# Nanobody swaps against an RNA 2',3'-cyclic phosphodiesterase

The target was RNA 2',3'-cyclic phosphodiesterase from a Lachnospiraceae bacterium, possibly one domain of it.

Target sequence: MRLFIAIELIDRVKDELSMIQKRIKLQGMKGNFTVRENMHLTLAFIGEYSDPEQVSDVLNDVVYDPMKIALDGFGCFKDLYWIGIKEDKGLIENVKRIRKALSDNDIPFDRKKFVPHITLVRNMEYDKNLPSDCPFPAAMDVEYISLMRSDRGKSGMIYTPIAEYVI

Starting nanobody, numbered sequentially: QVQLVESGGGLVQAGGSLRLSCAASGFTNPLNNARWYRQAPGKEREWVAAISLSSGATYYADSVKGRFTISRDNAKNTVYLQMNSLKPEDTAVYYCNVVARVTIIRQRQYWGQGTQVTVSA

The two are predicted to dock like this:
């Protein structure tokens, strides 16, 4: 089972992200645009793992600090266009706690530096300067962290929450 | 019927100490963690401290580090907040909050009704 830990976004934030996607499409950006239901903020990526119940029990014991998600800026990783998140102390601390809990229980995860972002386009094709327009700051208080499974469906990736943890 | 009852609040002079208690009853599943929040008049509720009820690991807001200590007595199903070196800015209603796993896939938080702490200059 392919697993990751994420914050699911409220409709107001997804509406803002969809408007950004519409604008960059009109400006000529091409690629695989993230469907609305798949928009999320990844906290930790586990990948293929045989025991999702172990992961769920480990995350159930973590104490989470309050977090706020506020859209701030944009960037890319090679051909992946994303919207950034304003630095938030609780978000950074919770990612550290999640990583420590996974490591203490020998659960492998992606150890790259945490750069909080919401991916809007994969396999981006764009021959101009990246769009710099982020016209509407949207924010949310986080109520839950989710353990997600990732499956490949006929028309793209399917992300399913399999457990939730209260902030 | 789930219930959280805070006690131990009161009036104390600056530099003094108080110990808050939160007694939990009616829970059918083990509690995962407990927290203290506080709310001063005209301000938003703020997180103060948390404890893992399984591991005993503790966490504090910067404004209270070194002055407040959260602890537990699992046999009494009770959480404590020892507040030392109190300042007038610590004046607030203090709320107990607990997190429990209510299903295999879901946690829920529960709130007490609060206890008043007043710190006079």
């Amino acid at each position: 089972m392919r697993l990751f830990i994420a914050i699911e976004l409220i409709d107001r934030v997804k509406d803002e992200l969809s408007m950004i996607q519409k604008r960059i499409k009109l400006q000529g950006m091409k690629g695989n645009f993230t469907v609305r239901e798949n928009m999320h903020l990844t906290l930790a990526f586990i990948g293929e793992y045989s025991d999702p119940e172990q992961v769920s029990d480990v995350l159930n014991d973590v104490v989470y600090d309050p977090m706020k998600i506020a859209l701030d800026g944009f960037g890319c990783f090679k051909d992946l266009y994303w919207i950034g998140i304003k630095e938030d102390k609780g978000l950074i601390e919770n990612v550290k706690r999640i990583r420590k809990a996974l490591s203490d229980n020998d659960i492998p995860f992606d150890r790259k530096k945490f750069v909080p972002h919401i991916t809007l386009v994969r396999n981006m094709e764009y021959d101009k300067n990246l769009p710099s327009d982020c016209p509407f700051p949207a924010a949310m208080d986080v109520e839950y962290i989710s353990l997600m499974r990732s499956d490949r469906g006929k028309s793209g990736m399917i992300y399913t929450p399999i457990a939730e943890y209260v902030i | 019927q789930v219930q959280l009852v805070e006690s131990g609040g009161g009036l104390v002079q600056a530099g003094g100490s108080l110990r808050l208690s939160c007694a939990a009853s009616g829970f059918t599943n083990p509690l995962n963690n407990a927290r203290w929040y506080r709310q001063a008049p005209g301000k938003e509720r703020e997180w103060v401290a948390a404890i893992s009820l399984s591991s005993g690991a503790t966490y504090y807001a910067d404004s209270v580090k070194g002055r407040f200590t959260i602890s537990r007595d699992n046999a009494k199903n009770t959480v404590y907040l020892q507040m030392n070196s109190l300042k007038p800015e610590d004046t607030a209603v203090y709320y107990c909050n607990v997190v429990a796993r209510v299903t295999i896939i879901r946690q829920r938080q529960y709130w007490g009704q609060g206890t008043q702490v007043t710190v006079s200059a």

All complexes were modeled, so structures and binding outcomes alike are predictions rather than measurements.

## 1. N32V/V99T

The binder's N32, in CDR1, hydrogen-bonded to the side chain and backbone of target helix residue N60, while V99 in CDR3 grazed target V166. The variant was a far poorer predicted binder than the starting design, which was kept. No reliable pose emerged. Valine cannot supply asparagine's side-chain hydrogen bonds, but either swap could have been responsible.

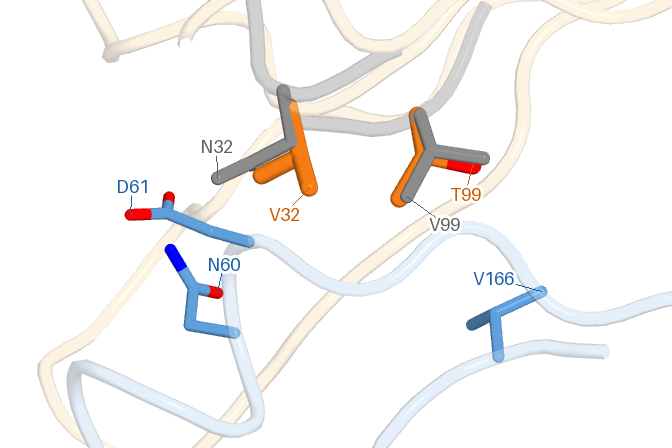
N32V/V99T laid onto the earlier pose near target N60, D61 and V166, with old side chains gray, new ones orange and target residues blue. Here and below, any dashes link polar atoms that lie close in one sampled model; the discussion ignores those that don't recur across predictions.

## 2. S52R

S52 in CDR2 lightly touched target D61 and V63. Arginine here gave a poorer predicted binder and was not retained. The nanobody adopted a different pose, with R52 only brushing target D57, suggesting that the long side chain did not fit the original arrangement in this sequence.

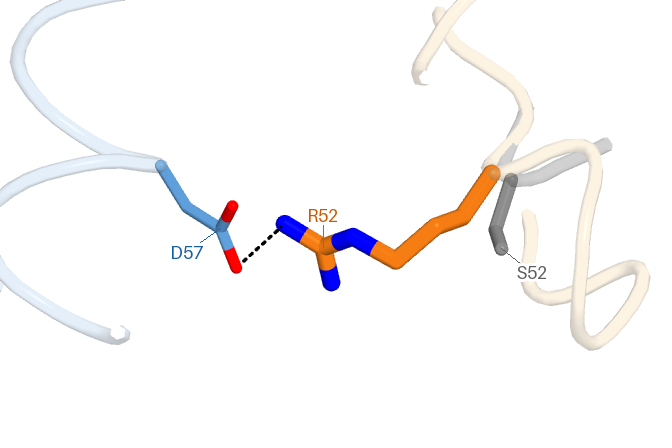
S52R near target D57, with the old binder laid onto the new pose.

## 3. N32L

This swap changed only N32, the hydrogen-bond partner of target N60. The result was a much poorer predicted binder with no dependable pose. The starting design, which stayed in place, may have relied on those polar contacts.

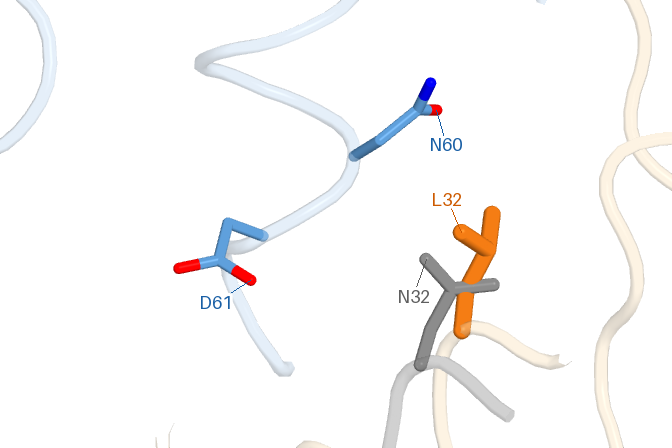
N32L beside target N60 and D61.

## 4. N32L/S52R/I105A

The swaps at N32, by target N60, and S52, by D61 and V63, were combined with one in CDR3. There, I105 lay against target strand residues I162 and A163 and paired its backbone with that of E164. This combination was a better predicted binder and became the best design so far.

L32 only skimmed N60, but R52 now hydrogen-bonded to the D61 backbone and rested on V63. A105 kept the A163 contact and backbone pairing while giving up I162. Binder W47 lost its contact with target D65, and Q107 its bond to the N60 backbone. Since N32L and S52R each hurt alone, the swaps apparently depended on one another. The smaller alanine may have let the binder settle differently, but it was never tested alone.

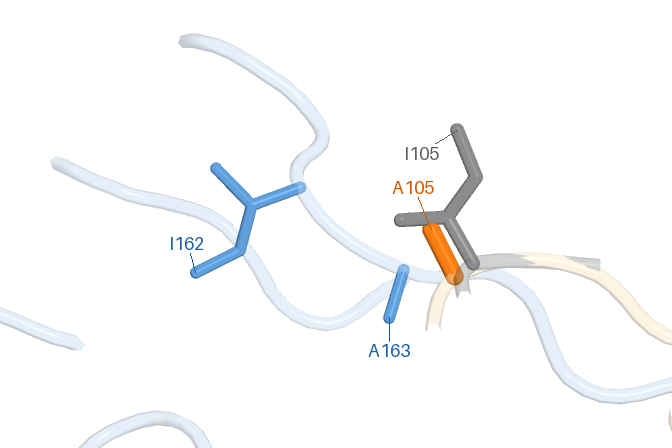
I105A beside target I162 and A163.

## 5. R108E

R108 in CDR3 made only glancing contact with target V166. Reversing its charge gave a comparable predicted binder, and the swap was not adopted. E108 touched V166 just as lightly, so charge probably mattered little at this peripheral position.

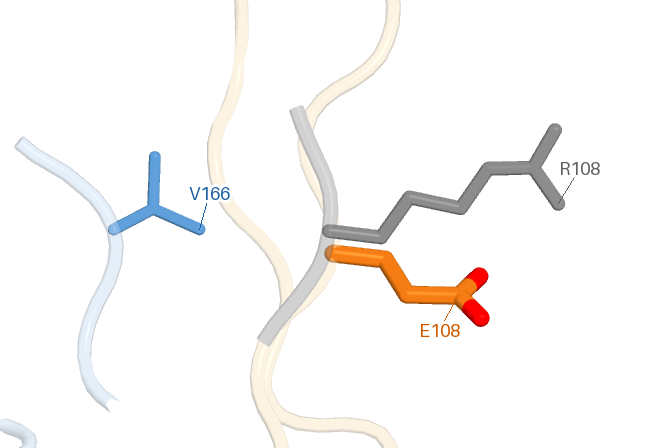
R108E near target V166.

## 6. L32I/R101L/A105G

L32 grazed target N60, R101 in CDR3 formed a salt bridge with D57 and leaned on N60, and A105 met A163 and the E164 backbone. A far poorer predicted binder resulted, with no trustworthy pose, and the trial 4 design stood. Removing R101's charge or loosening the paired backbone with glycine could have contributed.

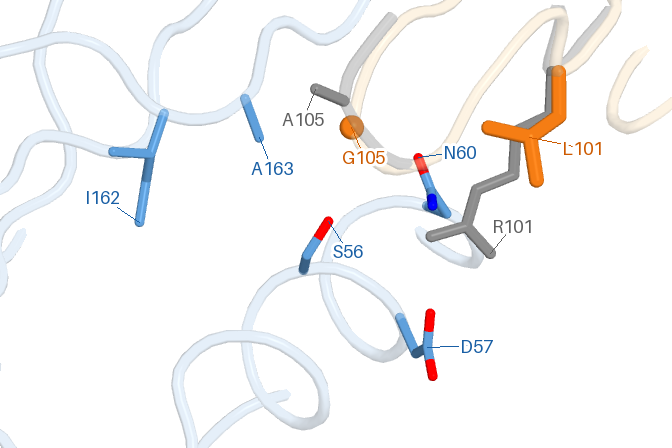
A105G and R101L with target S56, D57, N60, I162 and A163.

## 7. R101V

Here R101, which reached target D57 and N60, was replaced alone. Valine made the design a much poorer predicted binder without a settled pose, so arginine stayed. A short, neutral side chain probably could neither reach the acidic helix nor cover N60.

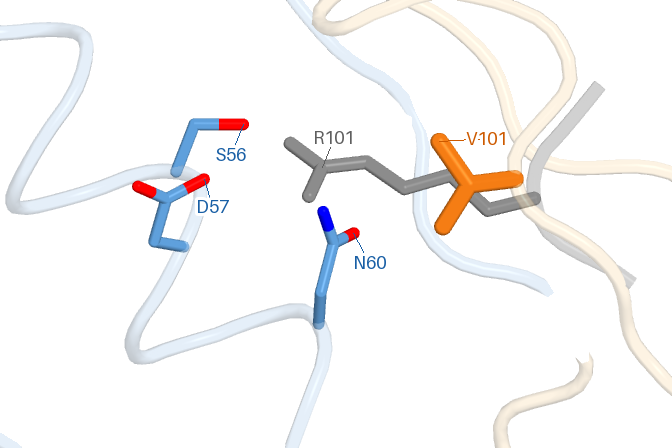
R101V facing target S56, D57 and N60.

## 8. N33Y/Y59M/R106K

N33 in CDR1 and Y59 in CDR2 both lay against target V63, with Y59 also contacting R97. R106 in CDR3 formed a salt bridge with E164. The variant was a markedly poorer predicted binder and was dropped. Its pose was unresolved. Lysine preserved the charge, so crowding at 33 or losing the ring at 59 seemed plausible causes, though neither was isolated.

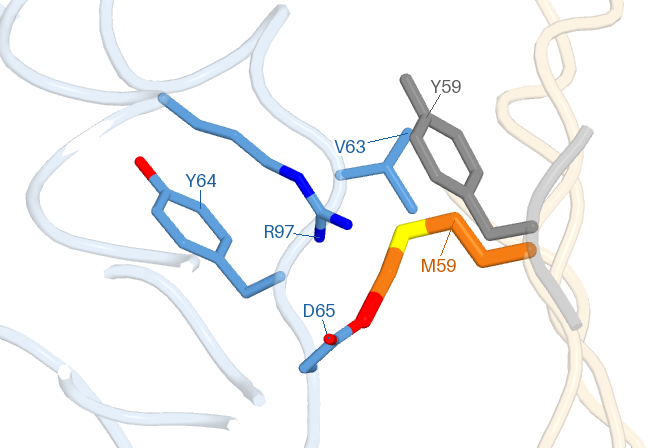
Y59M near target V63, Y64, D65 and R97.

## 9. R35S/I104N/R106K

R35 in CDR1 hydrogen-bonded to the backbone of the target's terminal I167. In CDR3, I104 brushed S56 and N60, and R106 paired with E164. Together the swaps produced a far poorer predicted binder that lacked a credible pose, and none was kept. Serine was probably too short to reach I167, although R106K, shared with trial 8, was also a suspect.

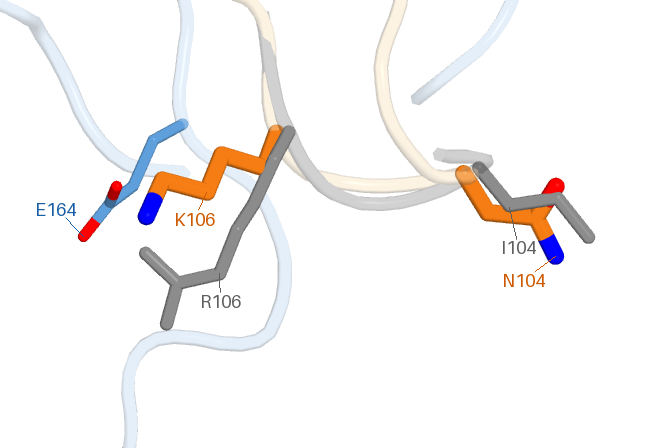
I104N and R106K laid onto the earlier pose, with target E164.

## 10. R101G/Q107N

R101 contacted target D57 and N60. Q107 in CDR3 linked helix and strand, hydrogen-bonding to N60 and the V166 backbone while resting on Y165 and V166. This pair was a much poorer predicted binder, had no reliable pose and was discarded. Losing R101 might have sufficed, as in trial 7, and the shorter asparagine may not have spanned the gap.

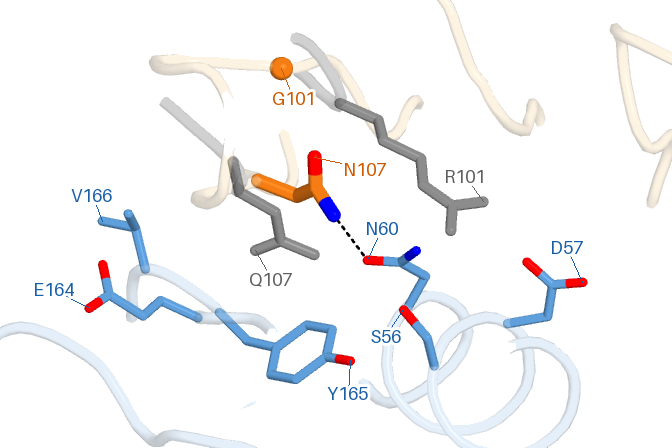
Q107N and R101G with target S56, D57, N60, E164, Y165 and V166.

## 11. Y59H

The ring of Y59 sat against target V63 and R97. With histidine, the nanobody was a far poorer predicted binder and had no clear pose, leaving the trial 4 design in place. The smaller, more polar ring probably covered this patch less well.

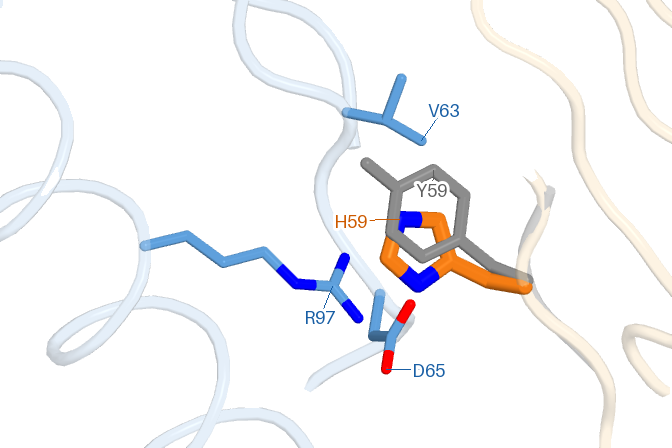
Y59H laid onto the earlier pose near target V63, D65 and R97.

## 12. S55D/I104R

S55 in CDR2 had no consistent target contact, and I104 only skimmed S56 and N60. The pair yielded a better predicted binder, now the best design so far.

R104 lay along target E53, formed salt bridges with E53 and D57, and hydrogen-bonded through its backbone to S56. R52 gained packing against D61, and Q107 regained its bond to the N60 backbone. D55 still had no consistent partner. A polar side chain facing the acidic helix was the likelier explanation, though the swaps were not separated.

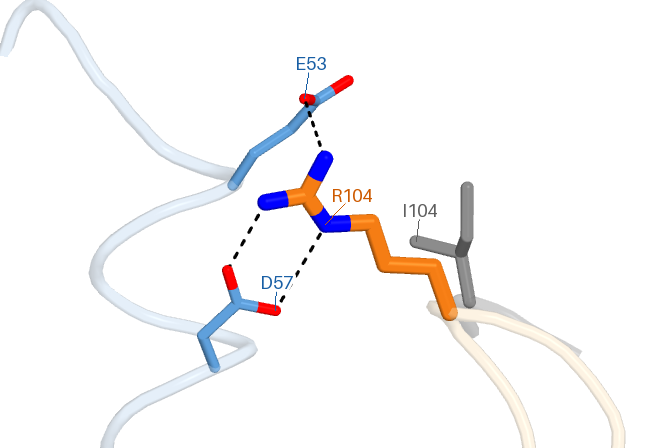
I104R beside target E53 and D57.

## 13. R52H/R104Y/Q107F

R52 engaged target D61 and V63, R104 engaged E53, S56 and D57, and Q107 bridged N60 to Y165 and V166. Against the trial 12 design, which was retained, this was a much poorer predicted binder. No convincing pose formed. The rings may have fitted badly where flexible polar side chains had been, but no single swap could be blamed.

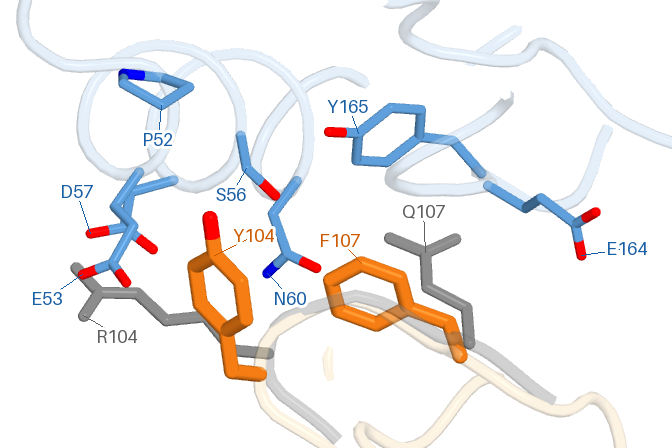
Q107F and R104Y laid onto the earlier pose, with target P52, E53, S56, D57, N60, E164 and Y165.

## 14. R104N

R104 held salt bridges to target E53 and D57 and a backbone hydrogen bond to S56. Asparagine gave a better predicted binder and was carried forward.

N104 rested on E53 and hydrogen-bonded to its backbone, as well as to S56 and D57. Its own backbone bonded to S56 and N60. Elsewhere, R106 lost its salt bridge to E164 and Q107 its bond to the N60 backbone. Close hydrogen bonding apparently suited this helix better than a long cation. N104 had also appeared in trial 9, where the accompanying swaps or different background may have masked its value.

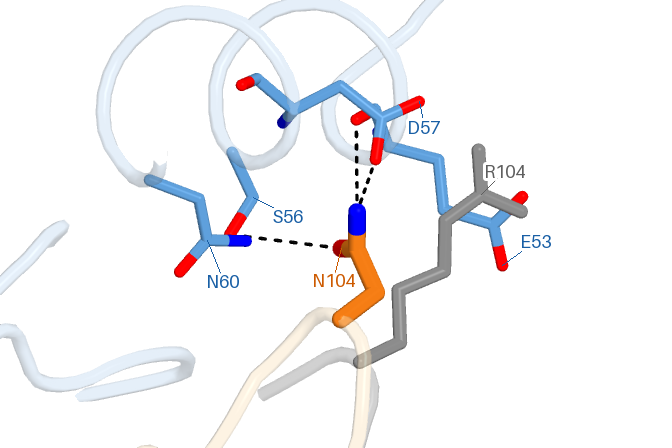
R104N against target E53, S56, D57 and N60.

## 15. L32T/Q107Y

L32 now rested on target N60, while Q107 hydrogen-bonded to N60 and the V166 backbone and lay against Y165. The variant proved a far poorer predicted binder, with no dependable pose, and was set aside. Tyrosine may have been too bulky between helix and strand, though threonine's effect could not be excluded.

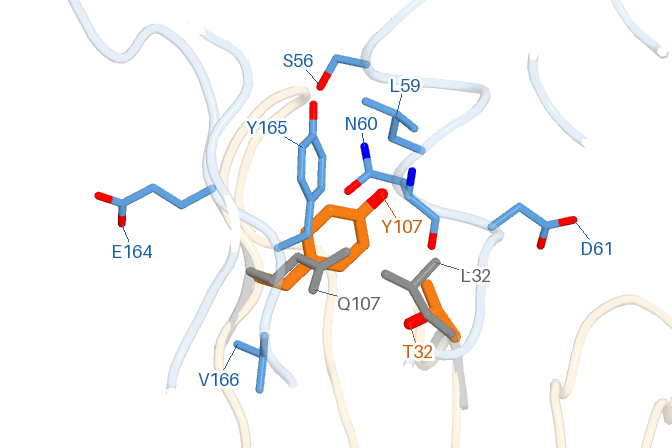
Q107Y and L32T laid onto the earlier pose, with target S56, L59, N60, D61, E164, Y165 and V166.

## The overall best design

The trial 14 design, carrying N32L/S52R/S55D/I104N/I105A, was a far better predicted binder than the start and had a confidently modeled interface.

Final sequence: QVQLVESGGGLVQAGGSLRLSCAASGFTNPLLNARWYRQAPGKEREWVAAIRLSDGATYYADSVKGRFTISRDNAKNTVYLQMNSLKPEDTAVYYCNVVARVTNARQRQYWGQGTQVTVSA

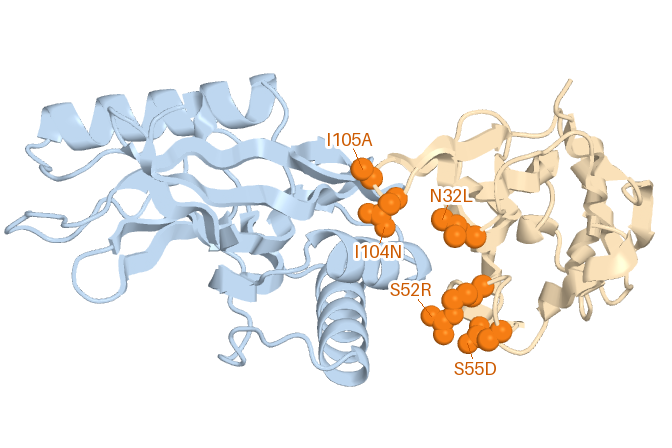
The final complex, with the target pale blue, the binder pale orange and side chains that differ from the start as orange spheres.

## What this target wants

Along the target helix from E53 to D61, the predictions favored a compact hydrogen-bonding asparagine at binder position 104 and a long arginine at 101. Leucine at 32 and arginine at 52 were favored when introduced together with alanine at 105, but neither was on its own.

Along the target's terminal strand and final residue, the favored designs kept A105's backbone paired with E164, Q107 bridging N60 and V166, and R35 reaching I167. Target V63 was covered by N33, R52 and the ring of Y59, while framework W47 met P66 and framework D62 paired with K89.

The predictions argued against valine at 101 and histidine at 59. Every variant replacing Q107 also fared badly, although always alongside other swaps. Reversing the charge at 108 made little predicted difference.